# Fitting a helical minibinder to an HNH endonuclease

A histidine on a short strand, surrounded by arginines and lysines, marked the site on the target, an HNH endonuclease. Every structure and binding effect described here came from model predictions, and none should be taken as an experimental result.

Target sequence: MGKKMSKRRQAIFDKSNGVCWYCGDPLANVRWHEDHFFPIRRNGDGTCMSPELDVEENKVPSCAPCNKLKSSLPLEIFRDYIYNFIDSLNKYTNQYKFAKRYGQLQENRHPVVFWFEKNKKKVVIPGVNDGSENEANDSVESSNPA

Starting binder: NKKIIAMIKFLEEQGKEFTKDLKYEYKQEVKEADNDEDKKEAKKDSKKEIKEEKKEVMQIMKDKLKRIKEKNEEKEQ

Modelled complex:
């Protein structure tokens, strides 16, 4: 996909000046996705169950790895999952265990802070959240974090 | 037990929703291509990438489910 982008897709890319909304990696010359910051659900015919969220204001540029890892999950579940990777590595990954045992890596457990948070970027959808907190997404409030 | 079953269903639905959203994104890119040659290439690329990304997401969902089950078992300790 290294060819030209539509004006619509370019506008999404420019929201972060060409970096992933979450990890900050450059997106030029790589496959990236238009992630719905507030998750949406689609019917089989392509229509959206929450049409107020199926808007360009709700789209942010994301690298393919972050897009897949977040998928349609609420932001805080995505954050928690990343934070706990070290636990999973220690439990399941022999190469990781031995690398750590023989001093080839060091664990540093820090809060997960996304690029958009570091850069004070917000997703504002007029008539939905209007700059207030994330109360407008029912899936976020009703979901049970893992 | 009921929480675990609900979380399993939730994760299965999220994997399906990701696939639907991915297909829609590629469909829009095909629609927005400037000419027939670019449309043809975009369609070819989309088929390959959707197949690969779907597989990766399903593995990610399996890993998330495993983690949830372990936390539940540790909590009873």

The binder laid two helices across the site. Helix 1 ran past target Arg41 and Arg42 toward that histidine, target His33, and target Arg9 and Arg31. Helix 2 crossed target Lys68 and reached target Tyr92.

Each step applied several replacements to the running best, and they were carried forward only if the variant ranked better. Target residues are always labelled as such below; all others belong to the binder.

## 1. p.Glu25Tyr/p.Glu41Asp

Glu25 in helix 1 formed salt bridges with target Arg9 and Arg31 and hydrogen bonds with target His33 and the target Glu34 backbone. Glu41 in helix 2 had no lasting contact.

The variant ranked far worse and could not be placed reliably on the target. Probably a bulky, neutral ring could not sustain the carboxylate's network, although neither replacement was tested alone.

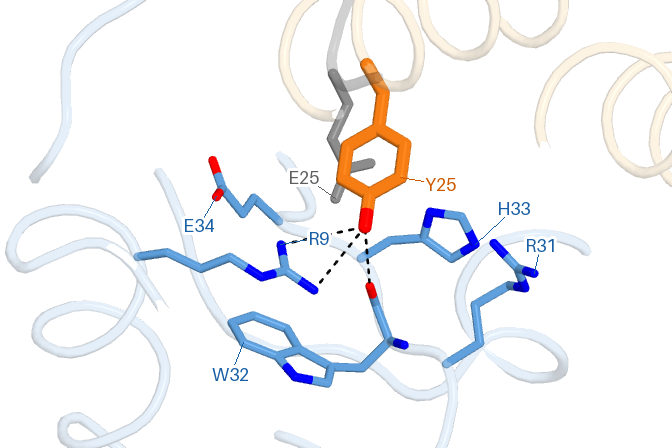
p.Glu25Tyr near target Arg9, Arg31 and His33, with the old side chain gray, the new orange and target residues blue. In every panel, a dashed line is a polar contact in that particular model; the text follows the consensus of the predictions, so the two can differ.

## 2. p.Glu41Phe/p.Ile60Met

In helix 2, Glu41 had no steady partner, while Ile60 rested against target Lys68 and Leu69.

The pair was predicted to be deleterious. Met60 kept both contacts and Phe41 reached target Lys3, so the contacts did not explain the decline.

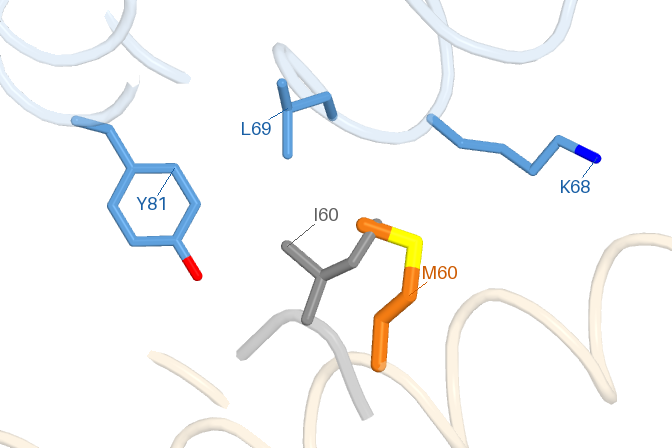
p.Ile60Met beside target Lys68, Leu69 and Tyr81.

## 3. p.Asp21Tyr/p.Glu29Leu/p.Glu56Asp/p.Asp63Gln

Asp21 paired with target Arg42 and hydrogen-bonded to target His36, and Glu29 bridged target Arg9 and Arg31. On helix 2, Glu56 paired with target Lys68 and Asp63 grazed target Tyr81.

This combination ranked far worse, with no dependable binding geometry. Removing two acids that faced arginines was a plausible cause.

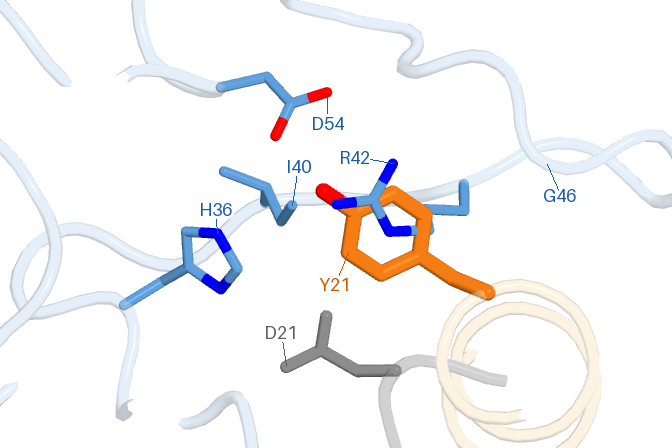
p.Asp21Tyr overlaid on the earlier pose, near target His36, Ile40 and Arg42.

## 4. p.Met7Ser/p.Phe10Tyr/p.Phe18Met/p.Tyr26Phe

Along helix 1, Met7 brushed target Asn144, Phe10 touched target Leu73, and Phe18 lay against target Asn67, Lys68 and Ser71. Tyr26 contacted target Arg31 and His33, hydrogen-bonding to the arginine.

The variant ranked worse. Tyr10 kept its contact, but Met18 lost target Asn67, and Phe26 lost both the hydrogen bond and target His33. The missing ring at 18 or hydroxyl at 26 may have mattered.

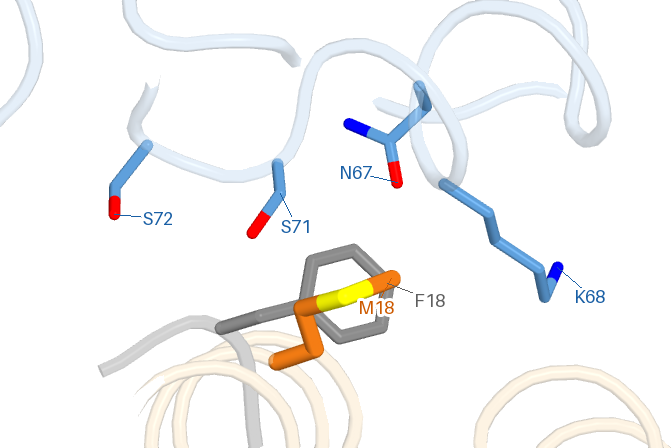
p.Phe18Met among target Asn67, Lys68, Ser71 and Ser72.

## 5. p.Glu29Leu/p.Asp45Pro

Glu29 formed salt bridges with target Arg9 and Arg31, whereas Asp45 in helix 2 made no stable contact.

These replacements were predicted to be strongly deleterious, and no convincing complex emerged. Leucine could not pair with the arginines, and proline, lacking a backbone hydrogen-bond donor, may have disrupted the helix.

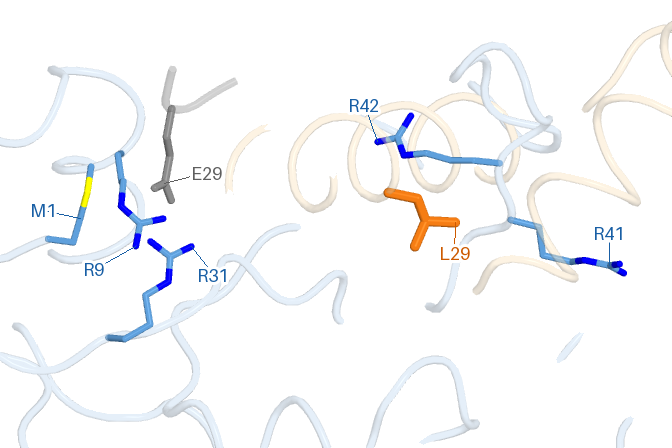
p.Glu29Leu overlaid on the earlier pose, with target Arg9 and Arg31.

## 6. p.Gln14Asp/p.Tyr24Ala

In helix 1, Gln14 lay against target Ser72 and Leu73, and Tyr24 against target Arg42.

The variant ranked better and became the running best. Asp14 hydrogen-bonded to target Ser71 and the target Ser72 backbone, while Ala24 only grazed the arginine. Phe10 gained contacts with target Arg41 and Pro74, although Glu13 lost its salt bridge to target Arg41. A short hydrogen-bond acceptor probably suited the serine loop, but helix-favoring alanine may also have helped.

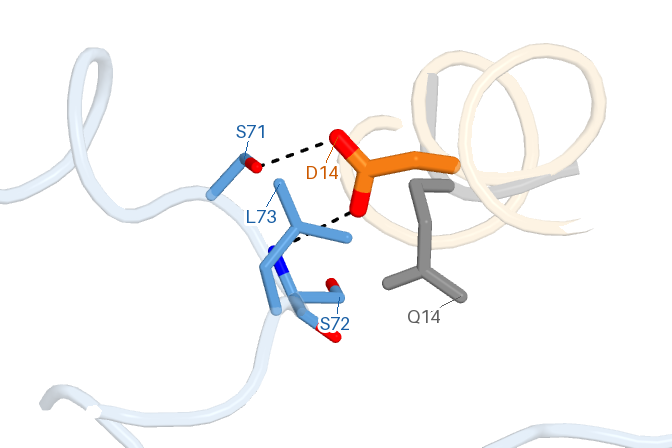
p.Gln14Asp beside target Ser71, Ser72 and Leu73.

## 7. p.Glu17Lys/p.Leu22Lys/p.Asp34Asn/p.Lys75Glu

Glu17 in helix 1 touched target Arg41 and hydrogen-bonded to the target Arg42 backbone. Leu22 skimmed target His33, while Asp34 and Lys75 had no steady partners.

The result ranked far worse. Lys22 gained a hydrogen bond to target Asn67, but Lys17 lost the backbone bond and brought positive charge beside target Arg41, suggesting repulsion.

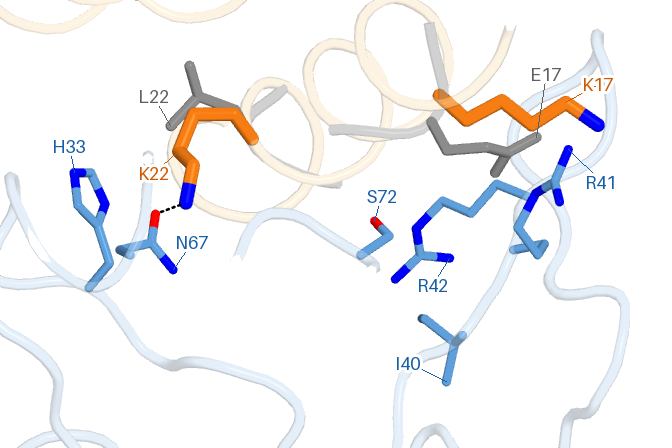
p.Glu17Lys/p.Leu22Lys with target His33, Arg41, Arg42 and Asn67.

## 8. p.Glu17Tyr/p.Phe18Lys/p.Glu56Asp/p.Lys71Gln

Glu17 met target Arg41 and Arg42, and Phe18 covered target Asn67, Lys68 and Ser71. Salt bridges joined Glu56 to target Lys68 and Lys71 to target Asp80.

The set was predicted to be strongly deleterious, leaving the binder's placement uncertain. Among several possible causes, Lys18 exchanged aromatic packing for a positive charge where target Lys68 had been a neighbor.

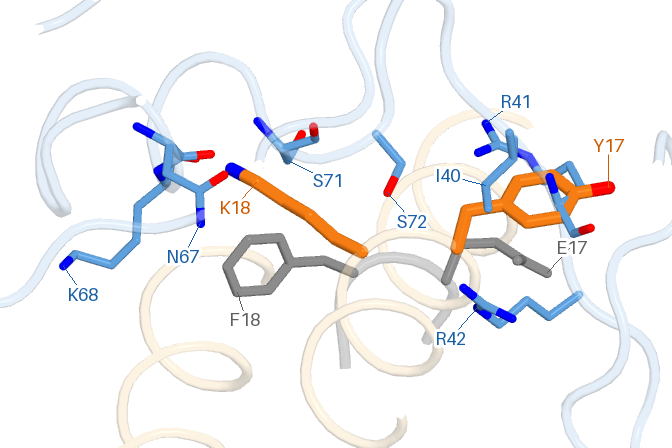
p.Glu17Tyr/p.Phe18Lys overlaid on the earlier pose, near target Arg41, Asn67 and Lys68.

## 9. p.Glu25Lys/p.Lys66Ala

Glu25 held its network with target Arg9, Arg31, His33 and Glu34, and Lys66 in helix 2 leaned on target Tyr92.

The variant ranked far worse and found no reliable pose. Reversing a charge between two arginines was the likelier cause, though shortening Lys66 could have contributed.

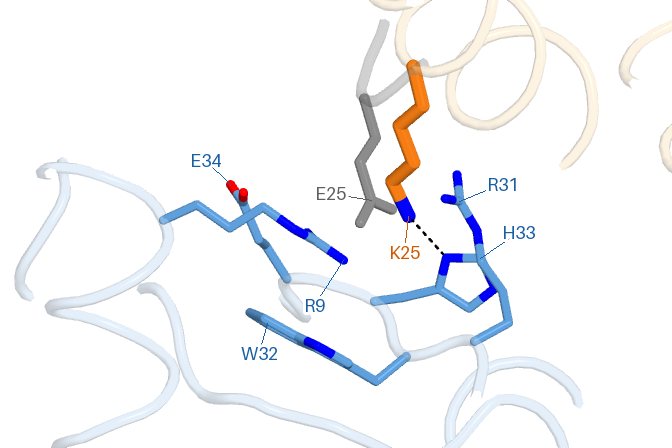
p.Glu25Lys near target Arg9, Arg31, His33 and Glu34.

## 10. p.Glu17Arg/p.Glu41Asp/p.Glu49Gln/p.Glu74Val

Glu17 bonded to the target Arg42 backbone. In helix 2, Glu49 paired with target Arg31 and Glu74 with target Lys91, while Glu41 was unengaged.

Together the replacements ranked worse. Both salt bridges disappeared, and Arg17 hydrogen-bonded to target Ser72 but sat close to target Arg41. Giving up three acids probably weakened the charge match to this basic surface.

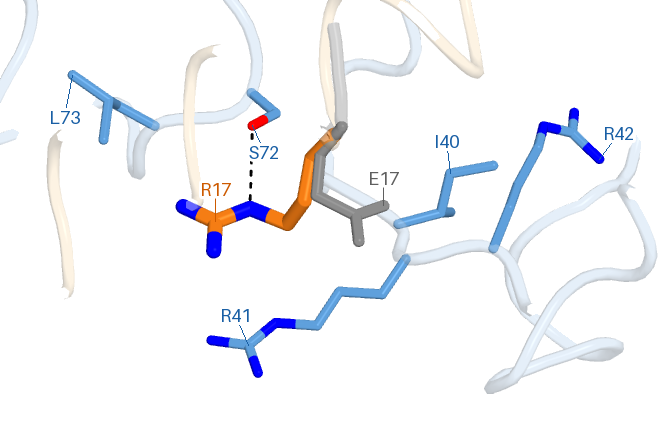
p.Glu17Arg beside target Arg41, Arg42 and Ser72.

## 11. p.Lys64Tyr/p.Glu70Met

Lys64 in helix 2 hydrogen-bonded to the target Leu69 backbone and touched target Leu73 and Tyr81. Glu70 paired with target Lys91 and bonded to target Tyr92.

The predicted effect was strongly deleterious. Tyr64 retained only target Tyr81, and Met70 held no lasting contact. A rigid ring apparently could not substitute for the flexible lysine reaching a backbone carbonyl, though the losses at 70 may have shared responsibility.

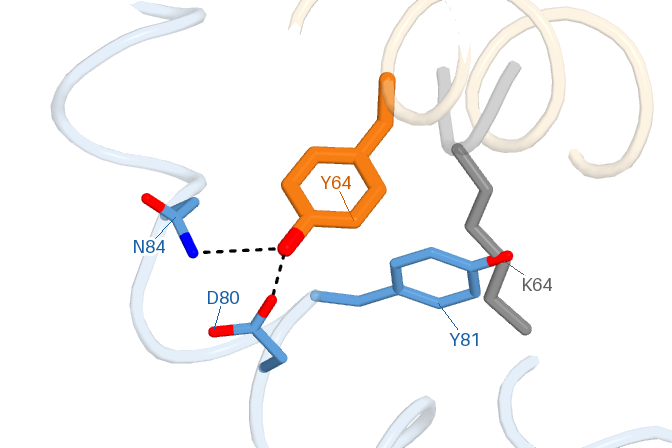
p.Lys64Tyr near target Asp80, Tyr81 and Asn84, with the old binder overlaid on the new pose.

## 12. p.Glu17Asn/p.Phe18Tyr/p.Asp21Asn/p.Ile68Leu

Glu17 contacted target Arg41 and Arg42, Phe18 lay against target Asn67, Lys68 and Ser71, and Asp21 paired with target Arg42. Ile68 had no steady contact.

The combination was predicted to be beneficial, and all four replacements entered the running best. Asn17 hydrogen-bonded to target Ser72 and the backbones of target Ile40 and Arg42. Tyr18 preserved the ring's packing and added a bond to target Asn67. Asn21 traded its salt bridge for a hydrogen bond and lay against target Ile40 and Arg42, while Asp14 gained a salt bridge to target Arg41.

Short amides, able both to donate and to accept hydrogen bonds, plausibly suited these loops, but no single replacement could be credited.

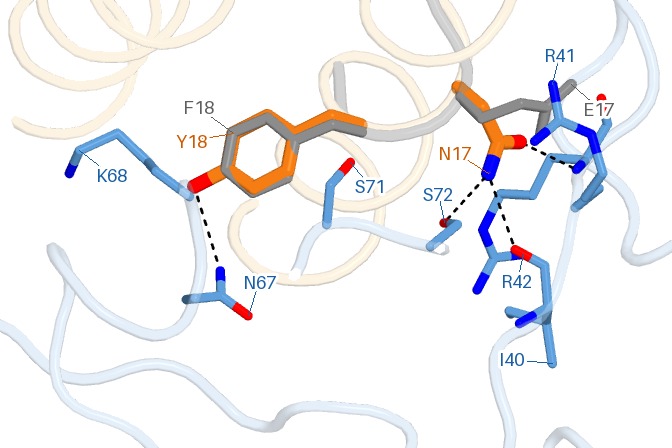
p.Glu17Asn/p.Phe18Tyr with target Ile40, Arg42, Asn67 and Ser72.

## 13. p.Gln28Leu/p.Glu53Lys

Gln28 in helix 1 brushed target Arg8. Glu53 in helix 2 hydrogen-bonded to target His33 and paired with target Lys68.

The variant ranked far worse, without a trustworthy pose. Lys53 probably turned an attraction to the target lysine into repulsion.

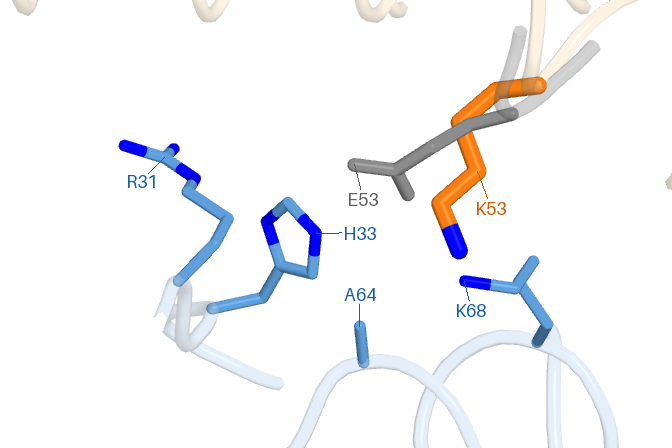
p.Glu53Lys overlaid on the earlier pose, near target Arg31, His33 and Lys68.

## 14. p.Lys20Leu/p.Asp34Glu/p.Ile60Val/p.Arg67Tyr

Lys20 bonded to the target Arg42 backbone, and Asp34, in the connecting loop, paired with target Lys4. Ile60 touched target Lys68, and Arg67 bonded to target Ser88.

The set was predicted to be neutral and was not retained. Leu20 lost the backbone bond, Glu34 and Val60 kept their partners, and Tyr67 bonded to target Asp80 and Asn84 instead. Gains and losses may have cancelled.

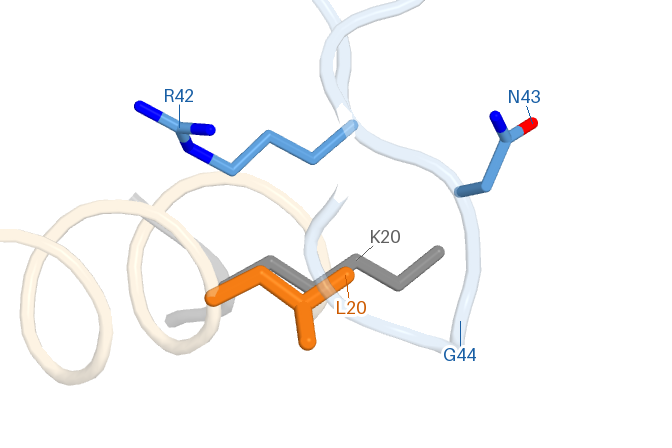
p.Lys20Leu beside target Arg42, Asn43 and Gly44.

## 15. p.Leu11Glu/p.Asp14His

Leu11 in helix 1 grazed target Leu73, while Asp14 paired with target Arg41 and bonded to target Ser71.

This design ranked far worse. His14 kept the serine bond but not the salt bridge, and Phe10 also lost target Arg41. Loosening that arginine's contacts was a likely cost, although Glu11, still marginal to the interface, might have disturbed the binder's own packing.

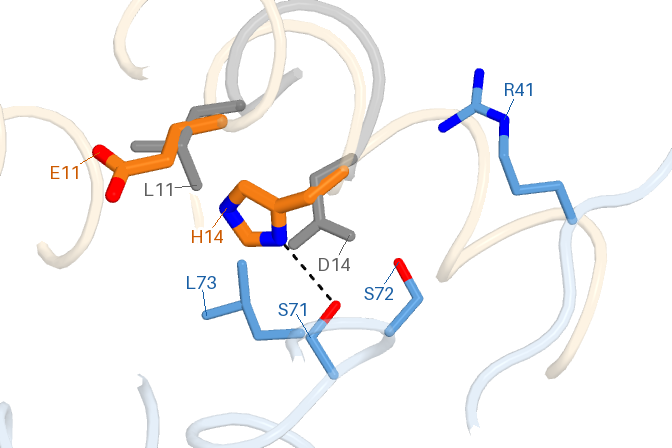
p.Leu11Glu/p.Asp14His near target Arg41, Ser71 and Leu73.

## 16. p.Asn1Ser/p.Glu70Val

Neither the terminal Asn1 nor, by this stage, Glu70 contacted the target steadily.

The ranking was about the same, so the running best stood. Val70 merely skimmed target Tyr92, consistent with both positions being peripheral in this design.

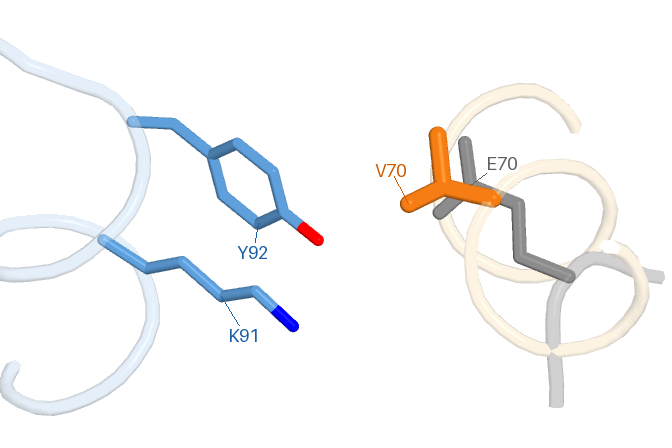
p.Glu70Val near target Lys91 and Tyr92.

## 17. p.Glu13Asp/p.Glu25Leu/p.Asp36Gly/p.Glu41Gln

Glu13 lightly touched target Arg41, and Glu25 engaged target Arg9, Arg31, His33 and Glu34. Asp36 and Glu41 lacked stable partners.

The replacements were predicted to be deleterious. Asp13 gained a salt bridge to target Arg41, but Leu25 kept only packing against target Glu34. As with tyrosine and lysine there, the missing carboxylate was the probable cost.

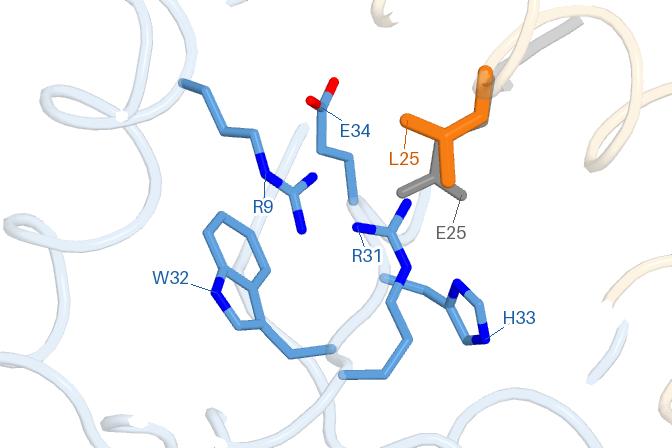
p.Glu25Leu among target Arg9, Arg31, His33 and Glu34.

## 18. p.Arg67His/p.Lys71Gln

Late in helix 2, Arg67 hydrogen-bonded to target Ser88, while Lys71 no longer had a steady partner.

The pair was predicted to be neutral and was left behind. His67 rested against target Tyr92 instead, suggesting that the serine bond was replaceable.

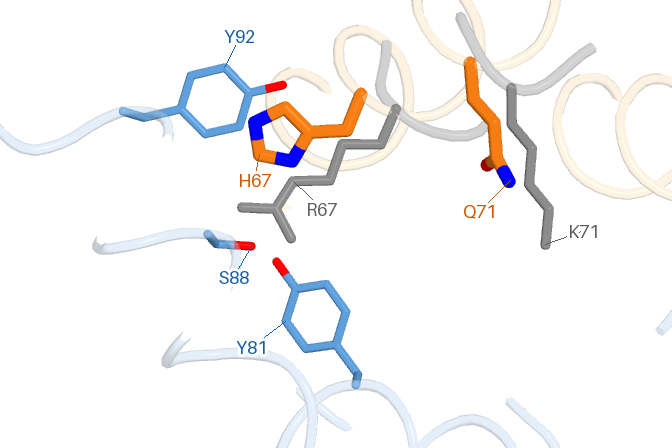
p.Arg67His/p.Lys71Gln near target Tyr81, Ser88 and Tyr92.

## 19. p.Tyr18Gln/p.Leu22Arg/p.Glu56Lys/p.Glu70Asp

Tyr18 covered target Asn67, Lys68 and Ser71, and Leu22 brushed target His33. Glu56 paired with target Lys68, while Glu70 was unengaged.

The variant ranked far worse. Arg22 bonded to target His33 and Asn67, and Asp70 to target Lys91 and Tyr92. However, Gln18 lost target Asn67 and Lys68, Lys56 scarcely reached that lysine, and Asp14 and Glu25 each lost a salt bridge. These central losses apparently outweighed the new bonds.

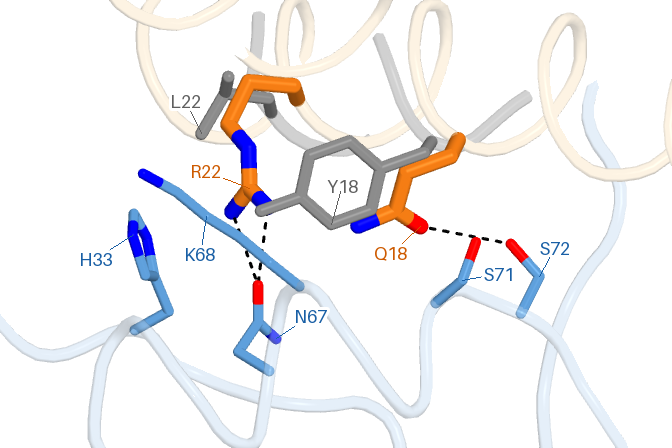
p.Tyr18Gln/p.Leu22Arg with target His33, Asn67, Lys68 and Ser71.

## What the predictions favored

The overall best came from step 12 and ranked far better than the start, with a confidently predicted interface. It carried p.Gln14Asp/p.Glu17Asn/p.Phe18Tyr/p.Asp21Asn/p.Tyr24Ala/p.Ile68Leu.

Final binder: NKKIIAMIKFLEEDGKNYTKNLKAEYKQEVKEADNDEDKKEAKKDSKKEIKEEKKEVMQIMKDKLKRLKEKNEEKEQ

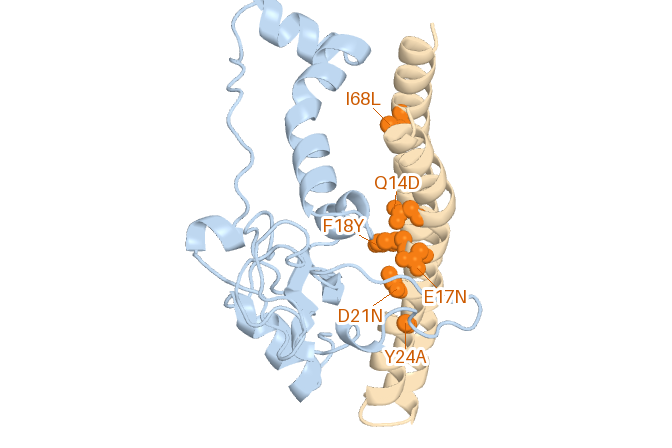
The final complex, with the target pale blue, the binder pale orange and side chains differing from the start as orange spheres.

Because replacements always came in groups, preferences at single positions remained inferences. The predictions favored acids facing the target's basic residues: Glu25 and Glu29 at target Arg9 and Arg31, Glu53 and Glu56 at target Lys68, and Asp14 at target Arg41.

Against the target's loops, they favored short neutral amides at 17 and 21. They also favored tyrosines at 18 and 26, combining packing with a hydrogen bond, and a flexible donor, Lys64, reaching the target Leu69 backbone. Positions 1, 20, 34, 67, 70 and 71 tolerated the replacements in the neutral steps.

The predictions disfavored variants with positive charge at 17, 18, 25, 53 or 56, without the acid at 14, 25 or 29, without the ring at 18, or with proline inside helix 2. Extra contacts elsewhere did not rescue designs that gave up these central interactions.